Client: The target is the type VI secretion system tube protein TssD from Nannocystis.

Target sequence: MAENVYVKITANGKQLEGESTVKSKGREGLIECRQIHMGARTGIDRTGGKGTGSVLFDDFVLIKPIDKASALIYQALCQNETIEIEAKFFRPSQADGKTEHFYSIIGTGGRIISISQSTADGMDPNSANEEPCETISLKFEAINFSYPTASLEYGYSRSNSDW

Starting binder: DPPDITFVFLYLNPKKVKLKPGEKKRARVKARLALSDATDEFVRIRIRVKRLDDDRYLGKGRVRYKGKEKKFKQPVSLSKDQ

Co-folded model of the target and the binder:
């Protein structure tokens, strides 16, 4: 059973309230996302396969039901608000089966790039019961990854190379 | 055993921390500590802040919380209410 990803979005320093009713592990009031897409690739060196030292990050993409945060996400896009995101990943613990927070992807210095909302195709019986949904793209100056159960982390930022 | 600090979110009020692009200074800012047990803690800390341009700020420093320490060098969010 795939668990939703729990996401905290902050716009201009204010958290955008979601609809999570899960009262444990800091999940209450967070935005529940069905999917997250995020990735990175190394800069291409066509002559020798040698890494260039540069990294190309994909846009951060959220796929989620329309919820009470949706209008404020439109506002953040239209008013060019600064965005932070904390996507929290949970799974049953390997030690005792209880829910554990095992991974985070964190974006700072960000912006909403796009929001696209859609409803299910009512003529397709395989999708007719799906709730109204939205896809949100974000871009960040810095991305951080954390695996808290093993105290592992890594962060990358484009904007502080000489500091 | 206290939880580790996963990440430090930094919030700066530009009305209180006056900087021209290219300038640096030490400032007290609000920090949200994202902890390994998925909870948050809020503290005020003194950090080094550099203004890159009209919209972008960098923060550098460290924080200690219940015997755990986290060093950081990252973008700072602007917050008028914080």
């Amino acid at each position: 059973m795939a668990e939703n990803v729990y996401v905290k979005i902050t716009a201009n320093g204010k958290q955008l309230e979601g609809e999570s009713t899960v009262k444990s592990k800091g999940r209450e009031g967070l935005i529940e996302c069905r999917q997250i897409h995020m990735g990175a690739r190394t800069g291409i060196d066509r002559t020798g396969g040698k890494g260039t030292g540069s990294v190309l990050f994909d846009d951060f993409v959220l796929i989620k039901p329309i919820d009470k945060a949706s209008a404020l996400i439109y506002q953040a896009l239209c008013q060019n608000e600064t965005i932070e995101i904390e996507a929290k990943f949970f799974r049953p613990s390997q030690a005792d089966g209880k829910t554990e927070h095992f991974y985070s992807i964190i974006g700072t210095g960000g912006r909403i790039i796009s929001i696209s909302q859609s409803t299910a195709d009512g003529m397709d019986p395989n999708s007719a019961n799906e709730e109204p949904c939205e896809t949100i793209s974000l871009k960040f100056e810095a991305i951080n990854f954390s695996y808290p159960t093993a105290s592992l982390e890594y962060g990358y930022s484009r904007s502080n190379s000489d500091w | 055993d206290p939880p580790d600090i996963t990440f430090v979110f930094l919030y700066l009020n530009p009305k209180k921390v006056k900087l021209k692009p290219g300038e640096k200074k030490r400032a007290r800012v609000k920090a949200r500590l994202a902890l390994s047990d998925a909870t948050d803690e809020f503290v005020r800390i003194r950090i080094r802040v550099k203004r890159l341009d009209d919209d972008r700020y960098l923060g550098k420093g460290r924080v200690r919380y219940k015997g755990k320490e986290k060093k950081f060098k990252q973008p700072v969010s602007l917050s008028k209410d914080q």

Consultant: All structures and binding effects discussed here come from prediction rather than measurement.

Client: Does K73S undermine what the starting binder already does well?

Consultant: No, it keeps pace in the predictions. Binder K73 lies against target N160 and W163 and hydrogen-bonds to both, whereas the short serine only grazes W163. New contacts elsewhere, including a backbone hydrogen bond from binder L78 to target G13, may compensate. The starting design remains the incumbent, our best so far.

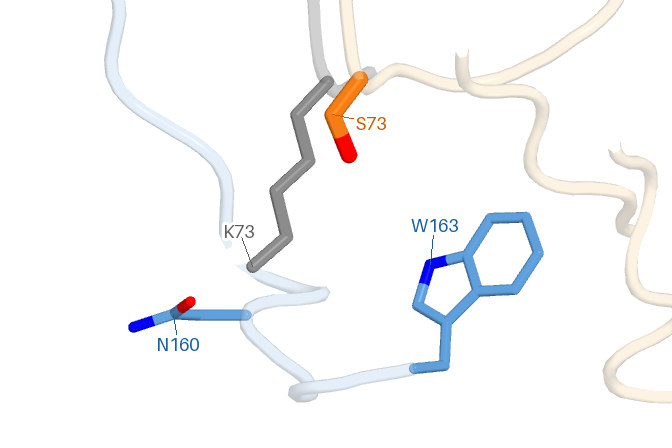
K73S beside target N160 and W163, with the old side chain gray, the new one orange and target residues blue. Each close-up shows one of several predicted models, with close polar atoms joined by dashes; only those that persist from model to model count as bonds in the text.

Client: If we make L52H, do we lose affinity?

Consultant: No, predicted affinity holds. Binder L52 only brushes target S159, and histidine makes no lasting contact, so there seems little to lose or gain. The incumbent stays.

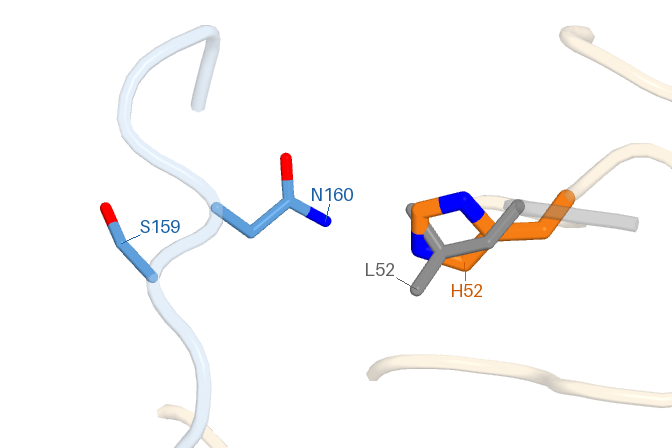
L52H with target S159 and N160.

Client: Give me a call on K73E: keep, cut, or indifferent?

Consultant: Indifferent; computed binding is flat, so we retain lysine. Glutamate gives up target N160 but still rests against target W163 and hydrogen-bonds to it. With serine also tolerated, positive charge looks unnecessary at binder position 73.

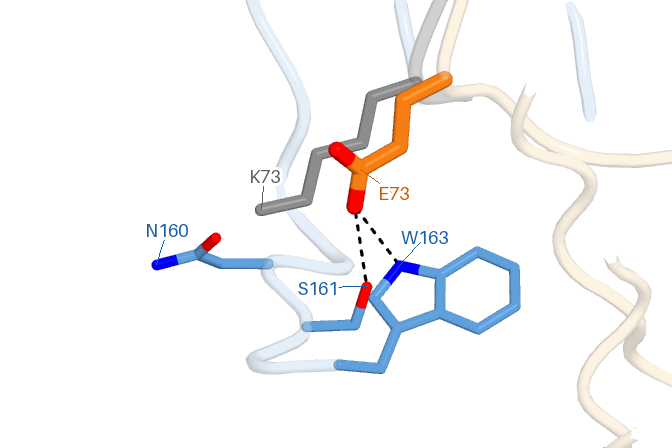
K73E with target N160, S161 and W163.

Client: Does pairing A34P with A38L undermine the incumbent?

Consultant: Yes, predicted binding weakens, and we drop both. Binder A34 barely reaches target E86, while binder A38 nestles against target K25, F90 and H101 and forms a backbone hydrogen bond with K88. The variant cannot be placed reliably on the target. Proline might distort its strand, or leucine might crowd its neighbors, but this step cannot separate those effects.

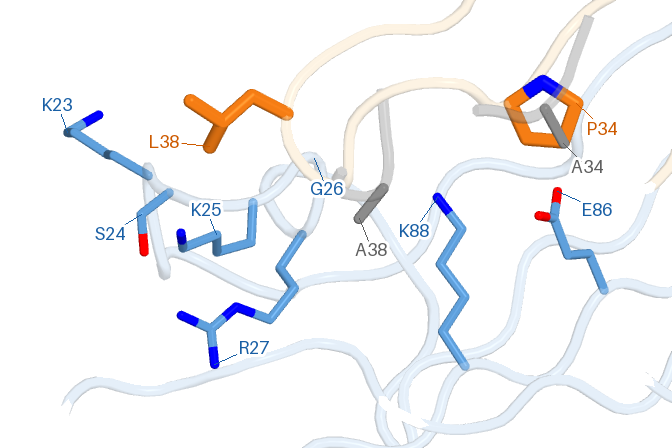
A34P and A38L laid onto the earlier pose, near target K25, E86 and K88.

Client: Do we lose affinity with L52R and L78N together?

Consultant: Yes, predicted affinity falls sharply, with no dependable binding pose. Binder L52 only skims target S159, and binder L78 only skims target N12 and G13. Such faint contacts do not explain the loss, and neither substitution can be singled out. Both are discarded.

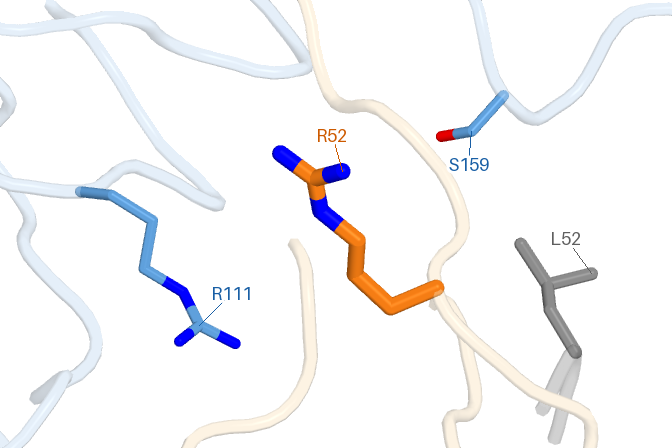
L52R laid onto the earlier pose, with target R111 and S159.

Client: What is your call on F9E?

Consultant: Cut; modelled binding is far worse. Binder F9, in the first strand, spreads its ring over target E84, E86, I106 and T108. With glutamate, no convincing pose emerges. It probably suffers both from losing the ring and from bringing negative charge toward the target's glutamates.

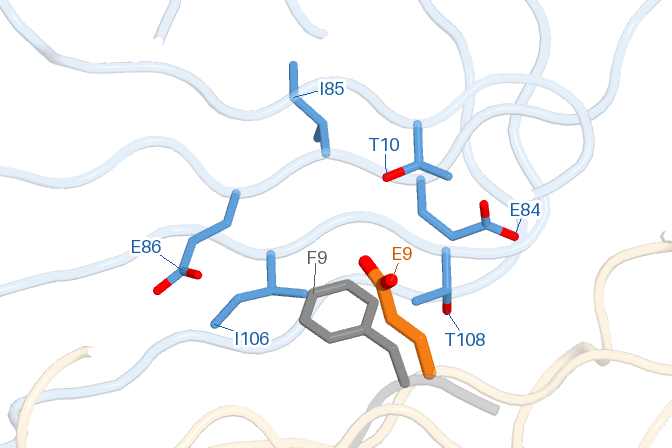
F9E with target E84, E86, I106 and T108.

Client: Does F9A undermine what the incumbent does well?

Consultant: Yes, predicted binding is weaker, though less drastically than with glutamate, and the pose is again uncertain. Alanine adds no charge but is too short to cover the patch around target I106 and T108. That suggests the ring's packing matters in itself. Binder F9 stays.

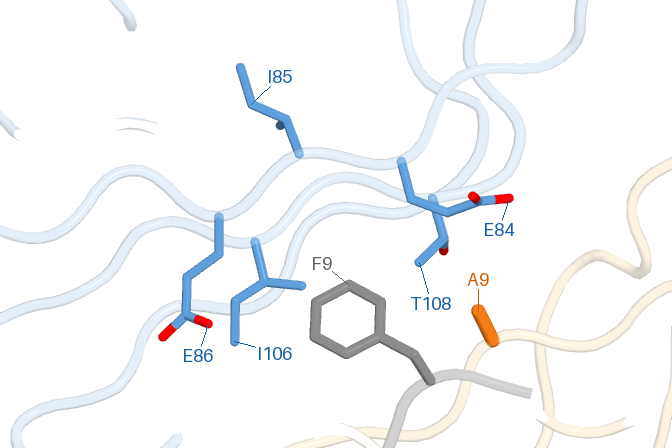
F9A with target E84, E86, I106 and T108.

Client: If we make L58K, does affinity drop?

Consultant: No, we are predicted to gain it. Binder L58, in the fourth strand, leans on target W163. Lysine preserves that packing and adds a hydrogen bond to target S159, while binder P75 picks up target G109 and E141. A long carbon chain with a polar tip seems to suit a site where tryptophan and serine meet. This becomes the incumbent.

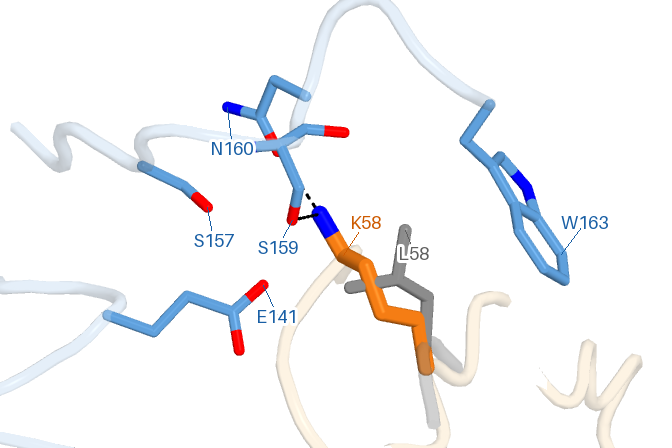
L58K with target E141, S159 and W163.

Client: Keep, cut, or indifferent on D4N with L52M?

Consultant: Keep; computed binding improves, and both carry forward. In a binder loop, N4 hydrogen-bonds to target S151 just as D4 does, without the negative charge. Binder M52 has no stable target contact, where leucine grazes S159. Binder K24 also settles against target W163, but the contacts do not clearly explain the gain or assign it to either substitution.

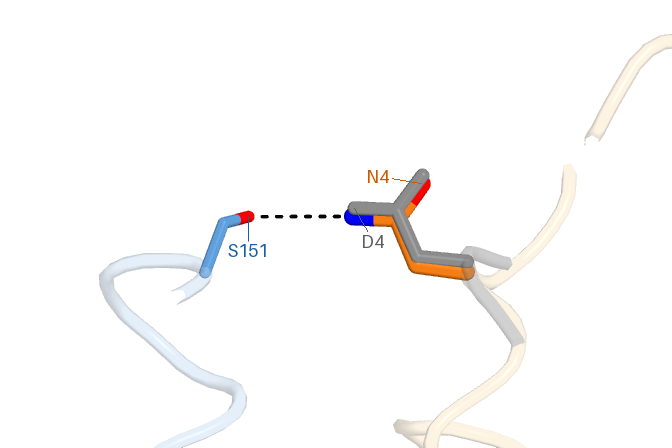
D4N with target S151.

Client: Do T6L and A38D undermine the incumbent?

Consultant: No, they build on it in the predictions, and both join the incumbent. Binder T6 makes only glancing contacts, whereas leucine packs against target P148, a natural nonpolar partner. Binder D38 stays against target K25 and H101 and lets go of F90. It replaces alanine's backbone bond to target K88 with a salt bridge, and hydrogen-bonds to H101.

Either change could help, and together they apparently outweigh the loss of the bond between binder N4 and target S151.

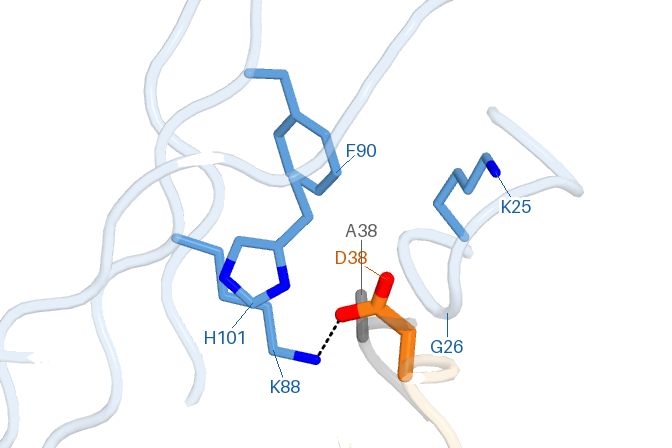
A38D with target K25, K88, F90 and H101.

Client: Would F7W cost us affinity?

Consultant: Yes, predicted affinity falls. Binder F7 sits on target I106, T108 and N144; tryptophan keeps I106 and N144 but loses T108. The larger ring system probably fits this surface less well, so we retain phenylalanine.

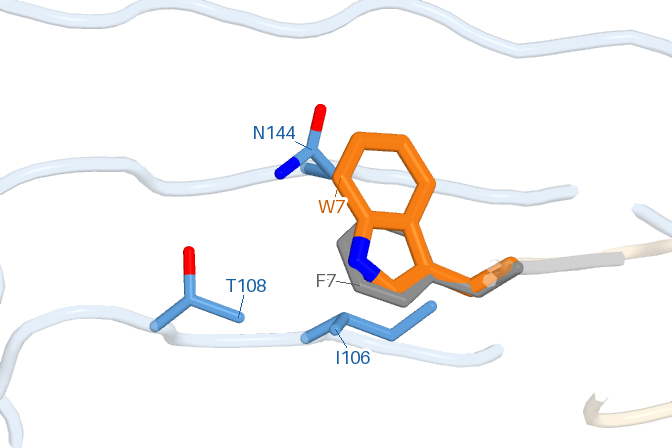
F7W with target I106, T108 and N144.

Client: Give me a call on K50S, K58R and G59E together.

Consultant: Cut; modelled binding worsens. Binder K50 packs on target W163, and serine loses that contact. At binder position 58, arginine retains lysine's hydrogen bond to target S159 and the salt bridge it now makes with E141, but its packing shifts from W163 to S159. Binder G59 grazes W163, while glutamate finds no steady partner. Uncovering the tryptophan is a plausible cause, though no single substitution can be blamed.

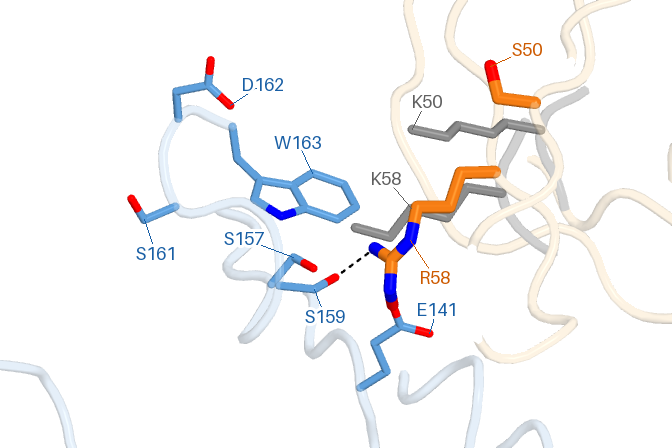
K50S and K58R with target E141, S159 and W163.

Client: Does K50Y undermine the incumbent?

Consultant: No, it is predicted to keep pace. Tyrosine packs against target W163, as lysine does, suggesting that either a ring or a long carbon chain can serve here. With no clear advantage, binder K50 stays.

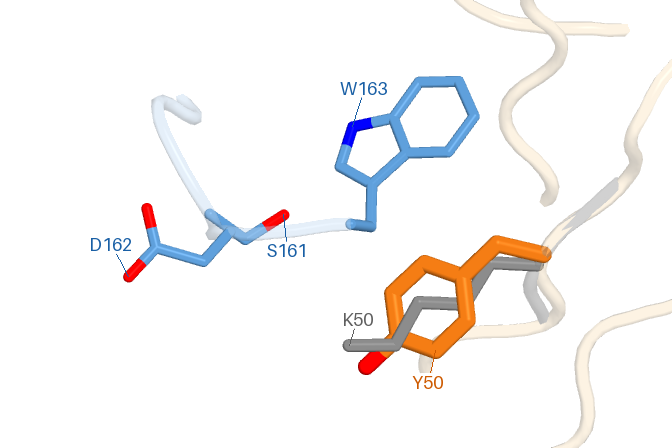
K50Y with target S161, D162 and W163.

Client: If we combine F9Y and R56P, do we lose affinity?

Consultant: Yes, predicted affinity drops steeply. Binder Y9 hydrogen-bonds to target E86 and still packs on E84 and I106, but no longer on E86 or T108. Proline removes binder R56's salt bridge to target E141 and may disrupt the fourth strand. The bridges from binder R32 to target E86 and from binder D38 to target K88 also disappear. The damage is widespread and cannot be pinned on either substitution, so neither is kept.

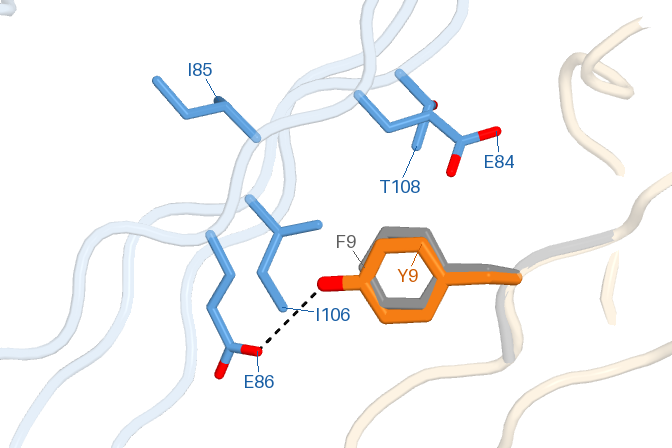
F9Y with target E84, E86, I106 and T108.

Client: Keep, cut, or indifferent on N4R, R48Y and K58R?

Consultant: Keep; predicted binding improves, giving a new incumbent. Binder N4 barely reaches target S151, whereas the longer arginine packs against it and hydrogen-bonds to both S151 and the backbone of target P148. Binder Y48 lays a ring against target W163, which R48 only brushes.

Binder R58 keeps the bridge to target E141, packs on S159 and W163, and trades lysine's hydrogen bond to S159 for bonds to S157 and the W163 backbone. Since K58R also appears in a weaker combination, its value may depend on its neighbors, and the credit stays with the group.

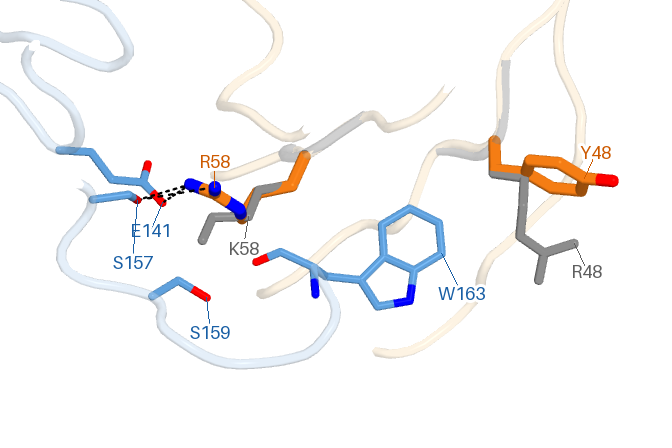
K58R and R48Y with target E141, S157, S159 and W163.

Client: Which design comes out best overall?

Consultant: That last one, carrying D4R, T6L, A38D, R48Y, L52M and L58R relative to the start. It is predicted to bind far better than the starting design, with a confidently modelled interface.

Final binder: DPPRILFVFLYLNPKKVKLKPGEKKRARVKARLALSDDTDEFVRIRIYVKRMDDDRYRGKGRVRYKGKEKKFKQPVSLSKDQ

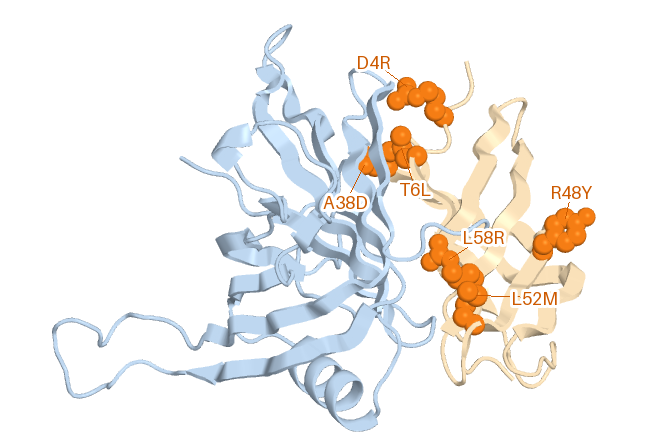
The final complex, with the target pale blue, the binder pale orange and side chains that differ from the start as orange spheres.

Client: So what does this target want from a binder?

Consultant: The predictions favor phenylalanines at binder positions 7 and 9, covering the target strands around I106 and T108. They also favor long or aromatic side chains around target W163, supplied by binder K24, Y48, K50, R58, K60 and K73. Of these, position 73 is forgiving, and position 50 accepts lysine or tyrosine.

Complementary charges surround this packing: binder R56 and R58 meet target E141, binder R32 meets target E86, and binder K70 meets target E153, while binder D38 and D40 meet target K88 and K8, respectively. Near target P148 and S151, the favored design has a nonpolar side chain at binder position 6 and a long hydrogen-bond donor at 4. These features are either untested or introduced in combination, so their individual worth is less certain.

The predictions argue most directly against shrinking binder F9, making it acidic, or enlarging binder F7 to tryptophan. More tentatively, they discourage putting proline into the binder's strands or stripping several contacts from target W163 at once.